Q: The target is the C-terminal domain of a transcriptional regulatory protein from Eubacteriales, and the binder is an 86-residue minibinder.
Target sequence: MRYYKNLSIDESNRTVKKEGQSIHLTAMEYQLFVTLLDHSGRVCSRNLLLSSAWHITTPIQTRTVDVHIAKLRKKLDLGQNDLKTVTRQGYALSG
Starting binder sequence: SESEEDLIEDLEDIYEFFEELVKAGSAEEIKEYLELDLEDLLDMARFFGQQIKRTENEKIKELFEKLREVFIKMAEIEEEYEREQQ

Predicted starting complex, target first:
């Protein structure tokens, strides 16, 4: 069981809850979030996120990551202070 | 990993999310969730269009076409917003 702010992550069944309420993530959204969580406090480049969360069939454009980040922010209710955009570098979950 | 079923679910979620933002027609609301400028939005639309040719799955083709159209609409909203700010 892992935690990030008011989220709990059960890695055994790949579920995320916010204050006890289950939040549905697609497989790619879950893997993207776990990748960010594994690098918490550090910037994850778009390429790192692509290679970690997608089994890359070429070519997935790196900007696909931006679309999924927007979806994660909405589903997990994470603002810019939580899931940060680092201009020209990528994304980070704040520590 | 990316099975076709996982990809379909993901593309459907993305389409539905951004289609709702497009219906609202607000550049500010789109920017709250997606930090892409006009050129980036057009690049994403181009990317989705290129993916249509790279799959034989008809449902995936349909979803990529829908995503292409949604990103073109978002680009139109952003372009109008930028024009009004100048």
């Amino acid at each position: 069981m892992r935690y990030y702010k008011n989220l709990s992550i059960d890695e055994s069944n790949r579920t995320v809850k916010k204050e006890g309420q289950s939040i549905h993530l697609t497989a790619m959204e879950y893997q993207l979030f776990v990748t960010l969580l594994d690098h918490s406090g550090r910037v994850c480049s778009r390429n790192l996120l692509l290679s970690s969360a997608w089994h890359i069939t070429t070519p997935i454009q790196t900007r696909t990551v931006d679309v999924h980040i927007a979806k994660l922010r909405k589903k997990l209710d994470l603002g810019q202070n939580d899931l940060k955009t680092v201009t020209r570098q990528g994304y980070a979950l704040s520590g | 990993s990316e099975s076709e079923e996982d990809l379909i679910e993901d593309l459907e979620d993305i389409y539905e999310f951004f289609e709702e933002l497009v219906k609202a027609g607000s550049a500010e609301e789109i920017k709250e969730y997606l930090e892409l400028d006009l050129e980036d939005l057009l690049d994403m639309a181009r990317f989705f269009g290129q993916q249509i040719k790279r799959t034989e799955n008809e449902k995936i083709k349909e979803l990529f076409e829908k995503l292409r159209e949604v990103f073109i609409k978002m680009a139109e909203i952003e372009e109008e917003y930028e024009r009004e700010q100048q």
Every structure and binding outcome discussed here is a computer estimate drawn from predicted interfaces; none has been measured. Does p.Glu2Val/p.Asp6Tyr make this binder a weaker binder of the target?

A: No, predicted binding is about unchanged, so the starting design remains the parent sequence. Glu2 lies in the loop at the binder's start, and Asp6 is in its first helix. The two mutations remove two negative charges and add a small hydrophobic side chain and a large aromatic one. Neither the parent sequence nor the variant has a reliably predicted placement on the target, so there are no dependable contacts to explain the result.

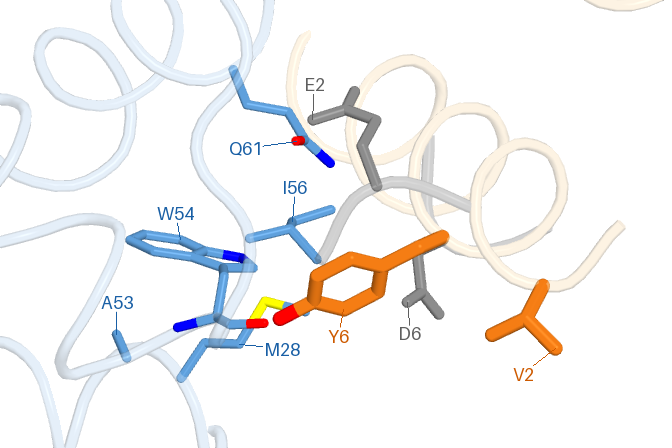
Close-up of p.Glu2Val/p.Asp6Tyr near target residues Met28, Ala53, Trp54, Ile56 and Gln61, with the old side chains in gray, the new ones in orange, the target's residues in blue, and the old binder laid onto the new pose. In every panel, a dashed line is a polar contact in that particular model; the text follows the consensus of the predictions, so the two can differ.

Q: Answer with up, down, or flat: how does the p.Asp13Tyr/p.Arg54Ser variant affect binding?

A: Down, according to the prediction, and the parent sequence stays as it was. Asp13, in the binder's first helix, changes from a small acid to a bulky aromatic residue. Arg54, in its third helix, loses a long, positively charged side chain and gains a small polar one. The placement is unreliable both before and after, so the contacts offer no explanation. Because the mutations arrive together, the decline can't be assigned to either.

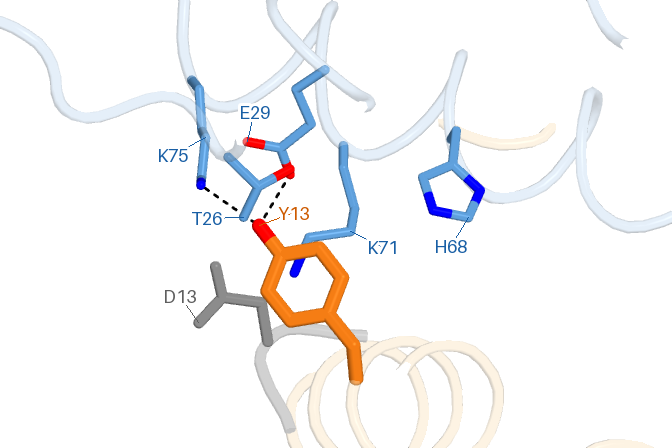
Close-up of p.Asp13Tyr with target residues Thr26, Glu29, His68, Lys71 and Lys75.

Q: Does p.Asp40Arg hurt the binder's binding?

A: No, binding is essentially unchanged in the prediction, and the mutation is not carried forward. Asp40 sits in the binder's third helix, and the swap reverses its charge from negative to positive. That could matter a great deal beside a charged target residue, but the model does not settle on a trustworthy pose for either version. What Asp40 does at the interface therefore can't be read from this comparison.

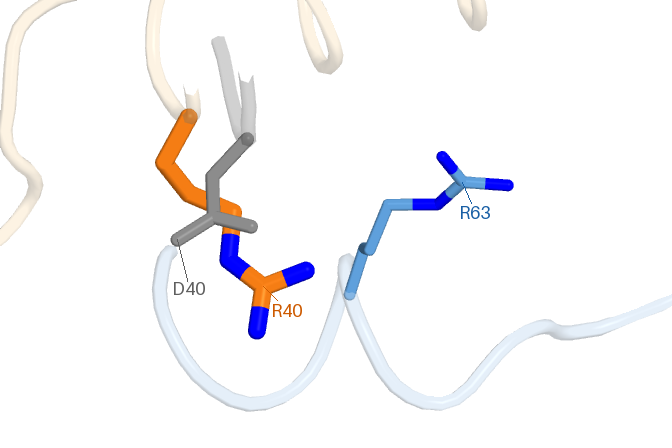
Close-up of p.Asp40Arg with target residue Arg63.

Q: What happens to binding of the target when the binder carries p.Phe47Leu?

A: Binding probably stays level, and the parent sequence is kept. Phe47 is also in the third helix. Leucine preserves its hydrophobic character but gives up the aromatic ring. With no dependable pose on either side of the change, the model doesn't show whether the ring matters here.

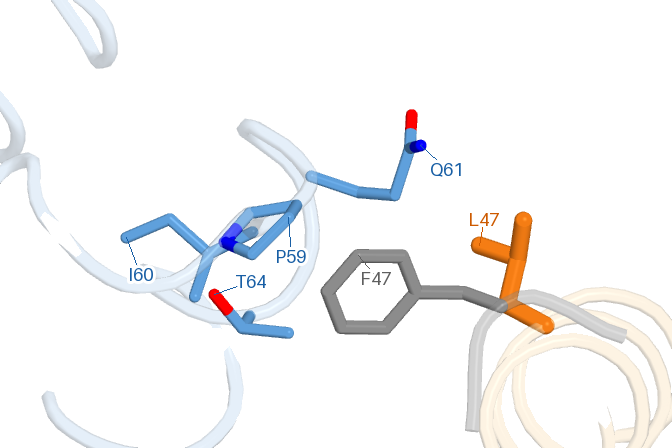
Close-up of p.Phe47Leu with target residues Pro59, Ile60, Gln61 and Thr64.

Q: Staying at that position, does the p.Phe47Ile variant have improved binding over the parent sequence?

A: No, predicted binding is on a par, and phenylalanine stays. Isoleucine is another hydrophobic residue without a ring, branched closer to the backbone than leucine. So two different aliphatic replacements leave the prediction about where it was. Again neither version has a reliable placement, so this shows tolerance in the starting design rather than proof that Phe47 is unimportant.

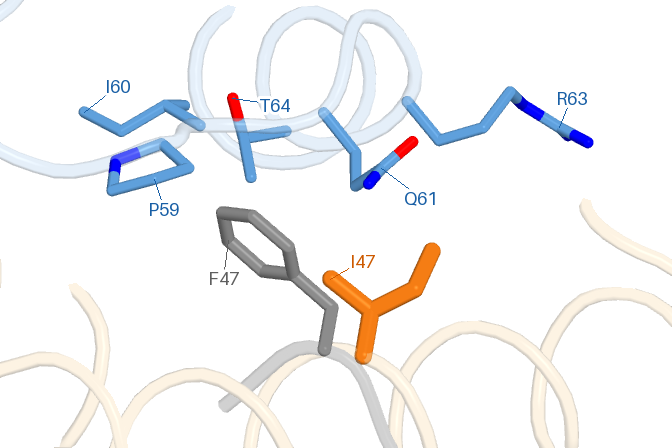
Close-up of p.Phe47Ile with target residues Pro59, Ile60, Gln61, Arg63 and Thr64.

Q: Does p.Met44Lys push the affinity of the binder up or down?

A: Down, by the model's estimate, so Met44 is retained. This third-helix residue changes from a flexible hydrophobic side chain to a positively charged one. The target carries many lysines and arginines, so an added positive charge may be unwelcome. That is only an inference, since no trustworthy contacts are predicted for either version.

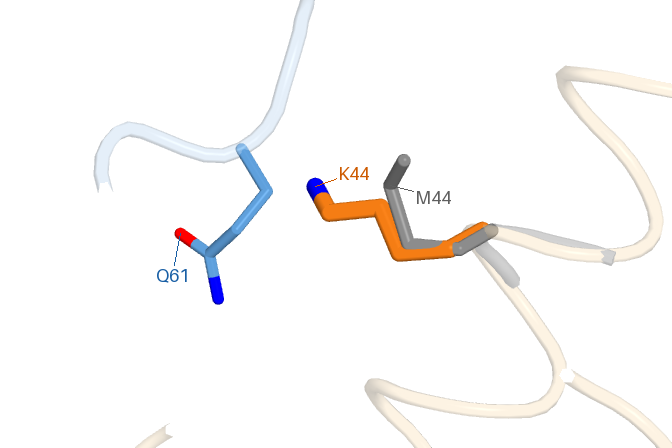
Close-up of p.Met44Lys with target residue Gln61, the old binder laid onto the new pose.

Q: Does p.Arg54Asn make this binder a weaker binder of the target?

A: No, binding is predicted to be about unchanged, and the parent sequence stands. Asparagine keeps position 54 polar but is shorter and has no charge. This is the same third-helix position that becomes serine in the weaker variant with p.Asp13Tyr. Losing the arginine is evidently tolerated when asparagine replaces it, though that doesn't show that serine would be equally harmless. The placement remains unreliable, so contacts can't add more.

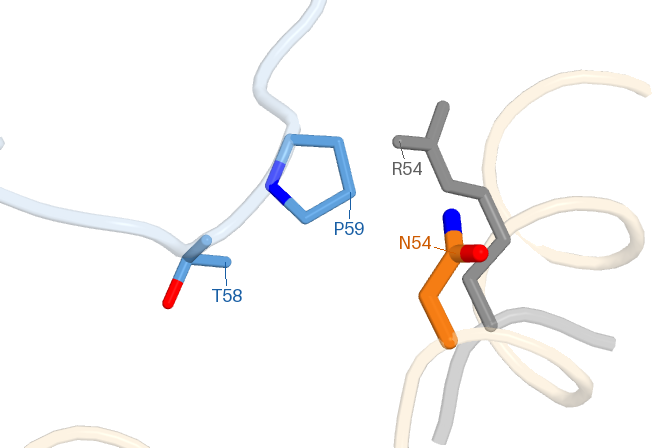
Close-up of p.Arg54Asn with target residues Thr58 and Pro59.

Q: Answer with up, down, or flat: how does the p.Ile30Phe variant affect binding?

A: Up, the prediction says, and p.Ile30Phe is carried forward as part of the new parent sequence. Residue 30 is in the binder's second helix, where one hydrophobic side chain gives way to a larger, aromatic one. Phe30 makes no steady contact with the target, so the gain doesn't come from a visible new touch at the interface. An indirect effect, such as better packing within the binder, is possible, but the contacts don't establish it.

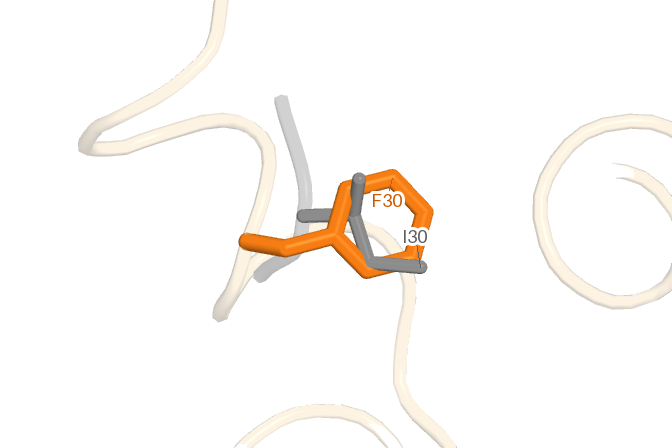
Close-up of p.Ile30Phe, with no target residue close enough to be drawn.

Q: With Phe30 in place, does p.Ile14Leu hurt the binder's binding?

A: No, it helps in the prediction, and Leu14 joins Phe30 in the parent sequence. Position 14 is in the first helix. Ile14 rests against the target's Val67 and Lys71; Leu14 keeps both contacts and adds His68. Elsewhere, the binder's Leu36 gains a contact with the target's Arg63, while Phe47 loses its contacts with Ile60 and Thr64. Leucine is the same size as isoleucine but differently branched, which may let it cover this patch a little more fully.

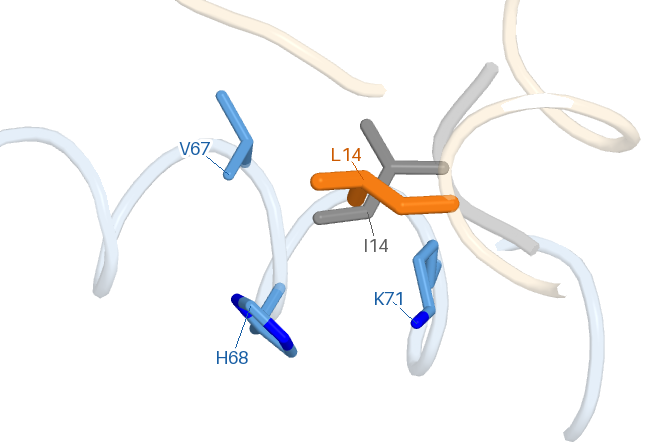
Close-up of p.Ile14Leu with target residues Val67, His68 and Lys71.

Q: What happens to binding of the target when the binder carries p.Glu2Leu/p.Met44Asp?

A: Binding probably deteriorates, and both mutations are dropped. In the parent sequence, the loop residue Glu2 lies against the target's His55, and Met44 in the third helix lies against the target's Arg63. In the variant, the model no longer places either new side chain reliably. Replacing Met44 with aspartate removes hydrophobic bulk, which may weaken that part of the interface, but the two mutations aren't separated. The result therefore doesn't show that a hydrophobic residue at position 2 is harmful.

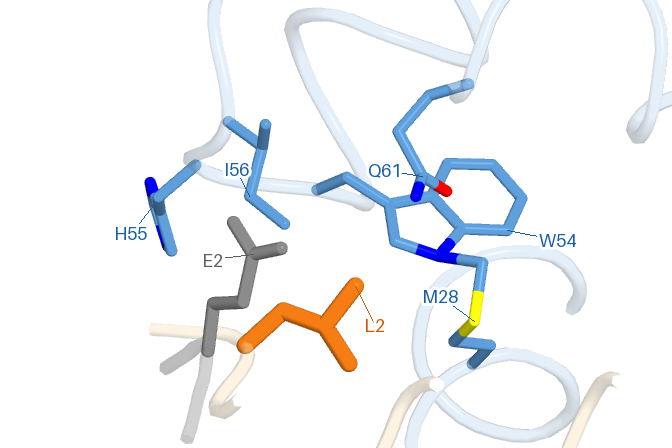
Close-up of p.Glu2Leu with target residues Met28, Trp54, His55, Ile56 and Gln61.

Q: Does the p.Leu36Glu variant have improved binding over the parent sequence?

A: No, predicted binding declines, and Leu36 is kept. This residue sits in the loop between the second and third helices, where it packs against the target's Arg63 and Asp66. Glutamate forms a salt bridge with Arg63, but it also places a negative charge close to the negatively charged Asp66. The likely reading is that this repulsion, together with the lost hydrophobic contact, outweighs the new salt bridge. A favorable charge pair is not enough if a neighbor has the wrong charge.

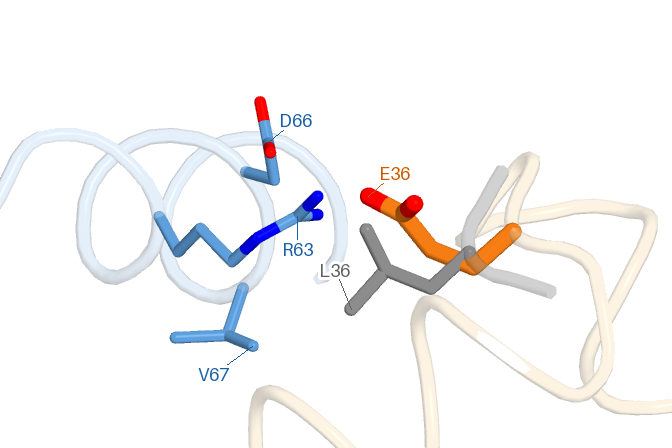
Close-up of p.Leu36Glu with target residues Arg63, Asp66 and Val67.

Q: Does p.Glu9Lys/p.Leu14His push the affinity of the binder up or down?

A: Down, in the prediction, and the parent sequence is unchanged. Both positions are in the first helix. Glu9 hydrogen-bonds to the target's His24 and packs against Thr26; Lys9 makes no steady contact with the target. At position 14, histidine keeps the contacts with Val67, His68 and Lys71 and adds a hydrogen bond to Lys71. Nearby, the binder's Asp10 loses its contact with His68, and Leu34 loses its contact with Val67. The contacts lost around Glu9 may account for some of the decline, but the paired change can't say how much belongs to each mutation.

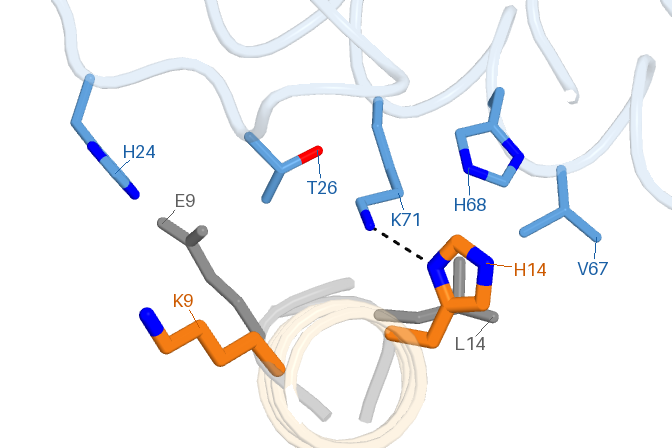
Close-up of p.Glu9Lys/p.Leu14His with target residues His24, Thr26, Val67, His68 and Lys71.

Q: Does p.Glu2Phe/p.Asp13Ser make this binder a weaker binder of the target?

A: No, a much stronger one, according to the prediction, and both mutations enter the parent sequence. At position 2, glutamate touches only the target's His55, whereas phenylalanine packs against Ala27, Met28, Gln31 and Trp54. At position 13, aspartate has salt bridges with Lys71 and Lys75 and packs against Thr26 and Lys71, but it also sits near the like-charged Glu29. Serine gives up those salt bridges and instead hydrogen-bonds to both Glu29 and Lys71.

Elsewhere, Phe47 regains a contact with Thr64, while Leu14 loses its contact with Lys71 and Glu35 loses a hydrogen bond to Thr85. The broad new hydrophobic contact of Phe2 and the relief of repulsion at position 13 are both plausible contributors. Since the mutations come together, neither can claim the gain alone.

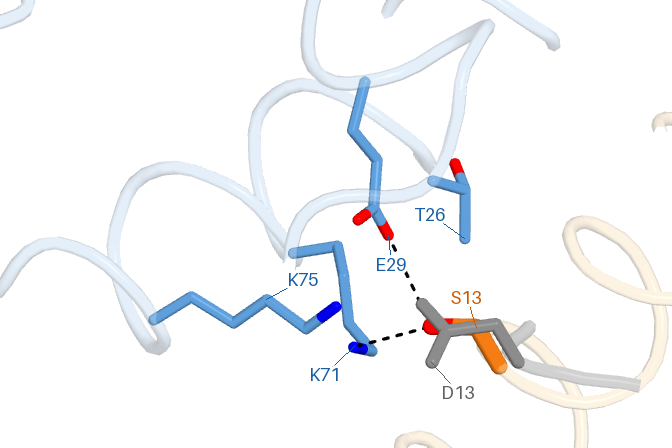
Close-up of p.Asp13Ser with target residues Thr26, Glu29, Lys71 and Lys75.

Q: Answer with up, down, or flat: how does the p.Tyr33Ala variant affect binding?

A: Down, and by a large margin in the prediction, so Tyr33 stays. Tyr33 is in the second helix and packs against the target's Lys74. Alanine is too small to replace that contact and makes only a marginal one with Ala70. The binder's Phe2 also shifts its contacts, losing Trp54 while gaining Ala53 and His55. Leu7 gains Met28, and Phe47 loses Thr64. The loss of the large aromatic side chain is the likely cause, and the new contacts elsewhere don't make up for it.

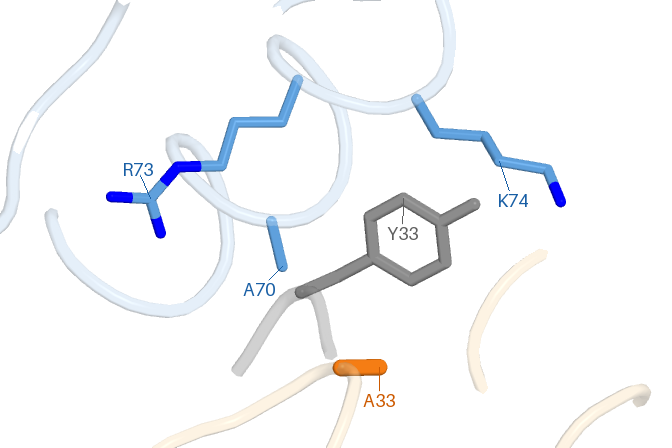
Close-up of p.Tyr33Ala with target residues Ala70, Arg73 and Lys74.

Q: Does p.Phe17Trp hurt the binder's binding?

A: Yes, it hurts predicted binding, and phenylalanine is retained. Phe17, in the first helix, packs against the target's Ala70, Lys71 and Lys74. Tryptophan touches the same three residues, so the contact list doesn't explain the decline. Tryptophan is larger, and it may fit less comfortably in the same space, but that remains a guess.

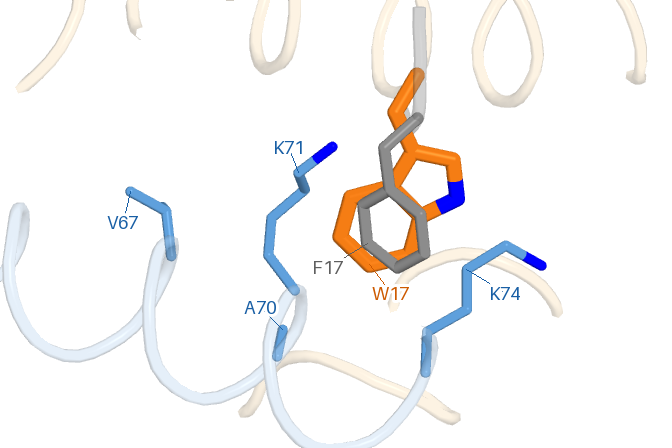
Close-up of p.Phe17Trp with target residues Val67, Ala70, Lys71 and Lys74.

Q: What happens to binding of the target when the binder carries p.Ala24Ser/p.Tyr33Ala?

A: Binding probably deteriorates, again by a large margin, and neither mutation is kept. Position 24, at the end of the first helix, has no steady target contact as alanine or as serine. At position 33, the contact with Lys74 disappears once more, leaving only a slight touch on Ala70. Phe2 loses Trp54, and both Met44 and Phe47 lose Thr64. Since p.Tyr33Ala alone already brings a large predicted drop, it probably accounts for much of this one. Serine at position 24 doesn't rescue it, though its own effect isn't isolated.

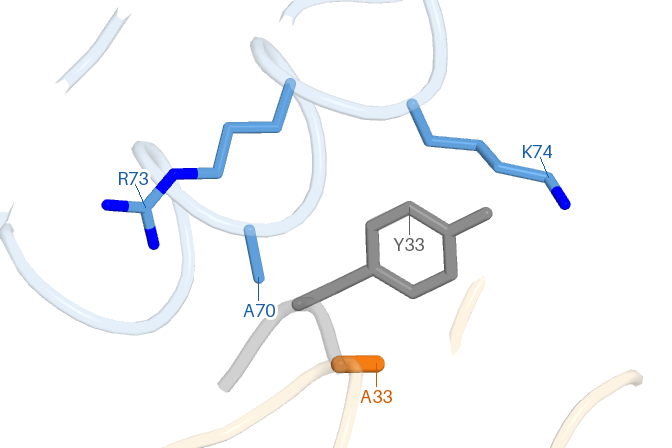
Close-up of p.Tyr33Ala in the p.Ala24Ser/p.Tyr33Ala variant, with target residues Ala70, Arg73 and Lys74.

Q: Which sequence is the overall best, and how does it differ from the start?

A: It is the parent sequence carrying p.Glu2Phe, p.Asp13Ser, p.Ile14Leu and p.Ile30Phe. Its predicted binding is far better than the starting design's, and its placement on the target is now predicted with confidence.
Final binder sequence: SFSEEDLIEDLESLYEFFEELVKAGSAEEFKEYLELDLEDLLDMARFFGQQIKRTENEKIKELFEKLREVFIKMAEIEEEYEREQQ

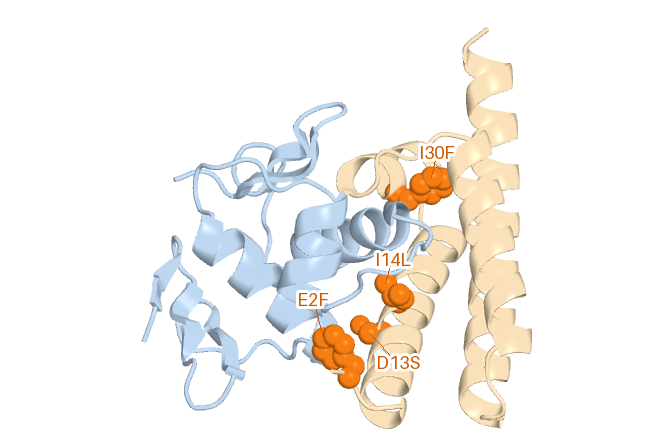
The whole final complex, with the target in pale blue, the binder in pale orange, and the side chains that differ from the start shown as orange spheres.

Q: What does this target want from a binder?

A: The predictions favor a mostly hydrophobic face with a few well-placed polar groups. From the binder's first helix, Leu14 and Phe18 cover the target's Val67, while Phe17 covers Ala70 and the lysines at 71 and 74. Tyr33 also packs on Lys74, and shrinking it to alanine is costly in both variants that try it. At position 17, an aromatic ring suits the site, but the larger tryptophan is predicted to be worse than phenylalanine.

In the loops, Phe2 reaches Ala27, Met28, Gln31 and Trp54, and Leu34 and Leu36 cover the area around Asp66. Large hydrophobic side chains look suitable here, although the benefit of Phe2 is seen only alongside p.Asp13Ser. Acidic residues near Asp66 are best avoided, even when Arg63 offers a partner.

In the third helix, Met44 and Phe47 pack around Gln61 and Thr64. The predictions disfavor lysine at position 44; aspartate there is tested only together with p.Glu2Leu. Leucine and isoleucine at position 47 look neutral, but only in the starting design, where the pose is unreliable. The same caution applies to Asp40, which forms a salt bridge with Arg63 in the final model even though reversing its charge makes little difference at the start.

Polar groups do best where they match their neighbors. Glu9 hydrogen-bonds to His24, Asp10 to Thr26 and His68, and Ser13 to both Glu29 and Lys71. Near Glu29, a small neutral side chain may be safer than an acid, though that comparison is tied to p.Glu2Phe. Finally, p.Ile30Phe is a reminder that a mutation can improve the prediction without touching the target at all.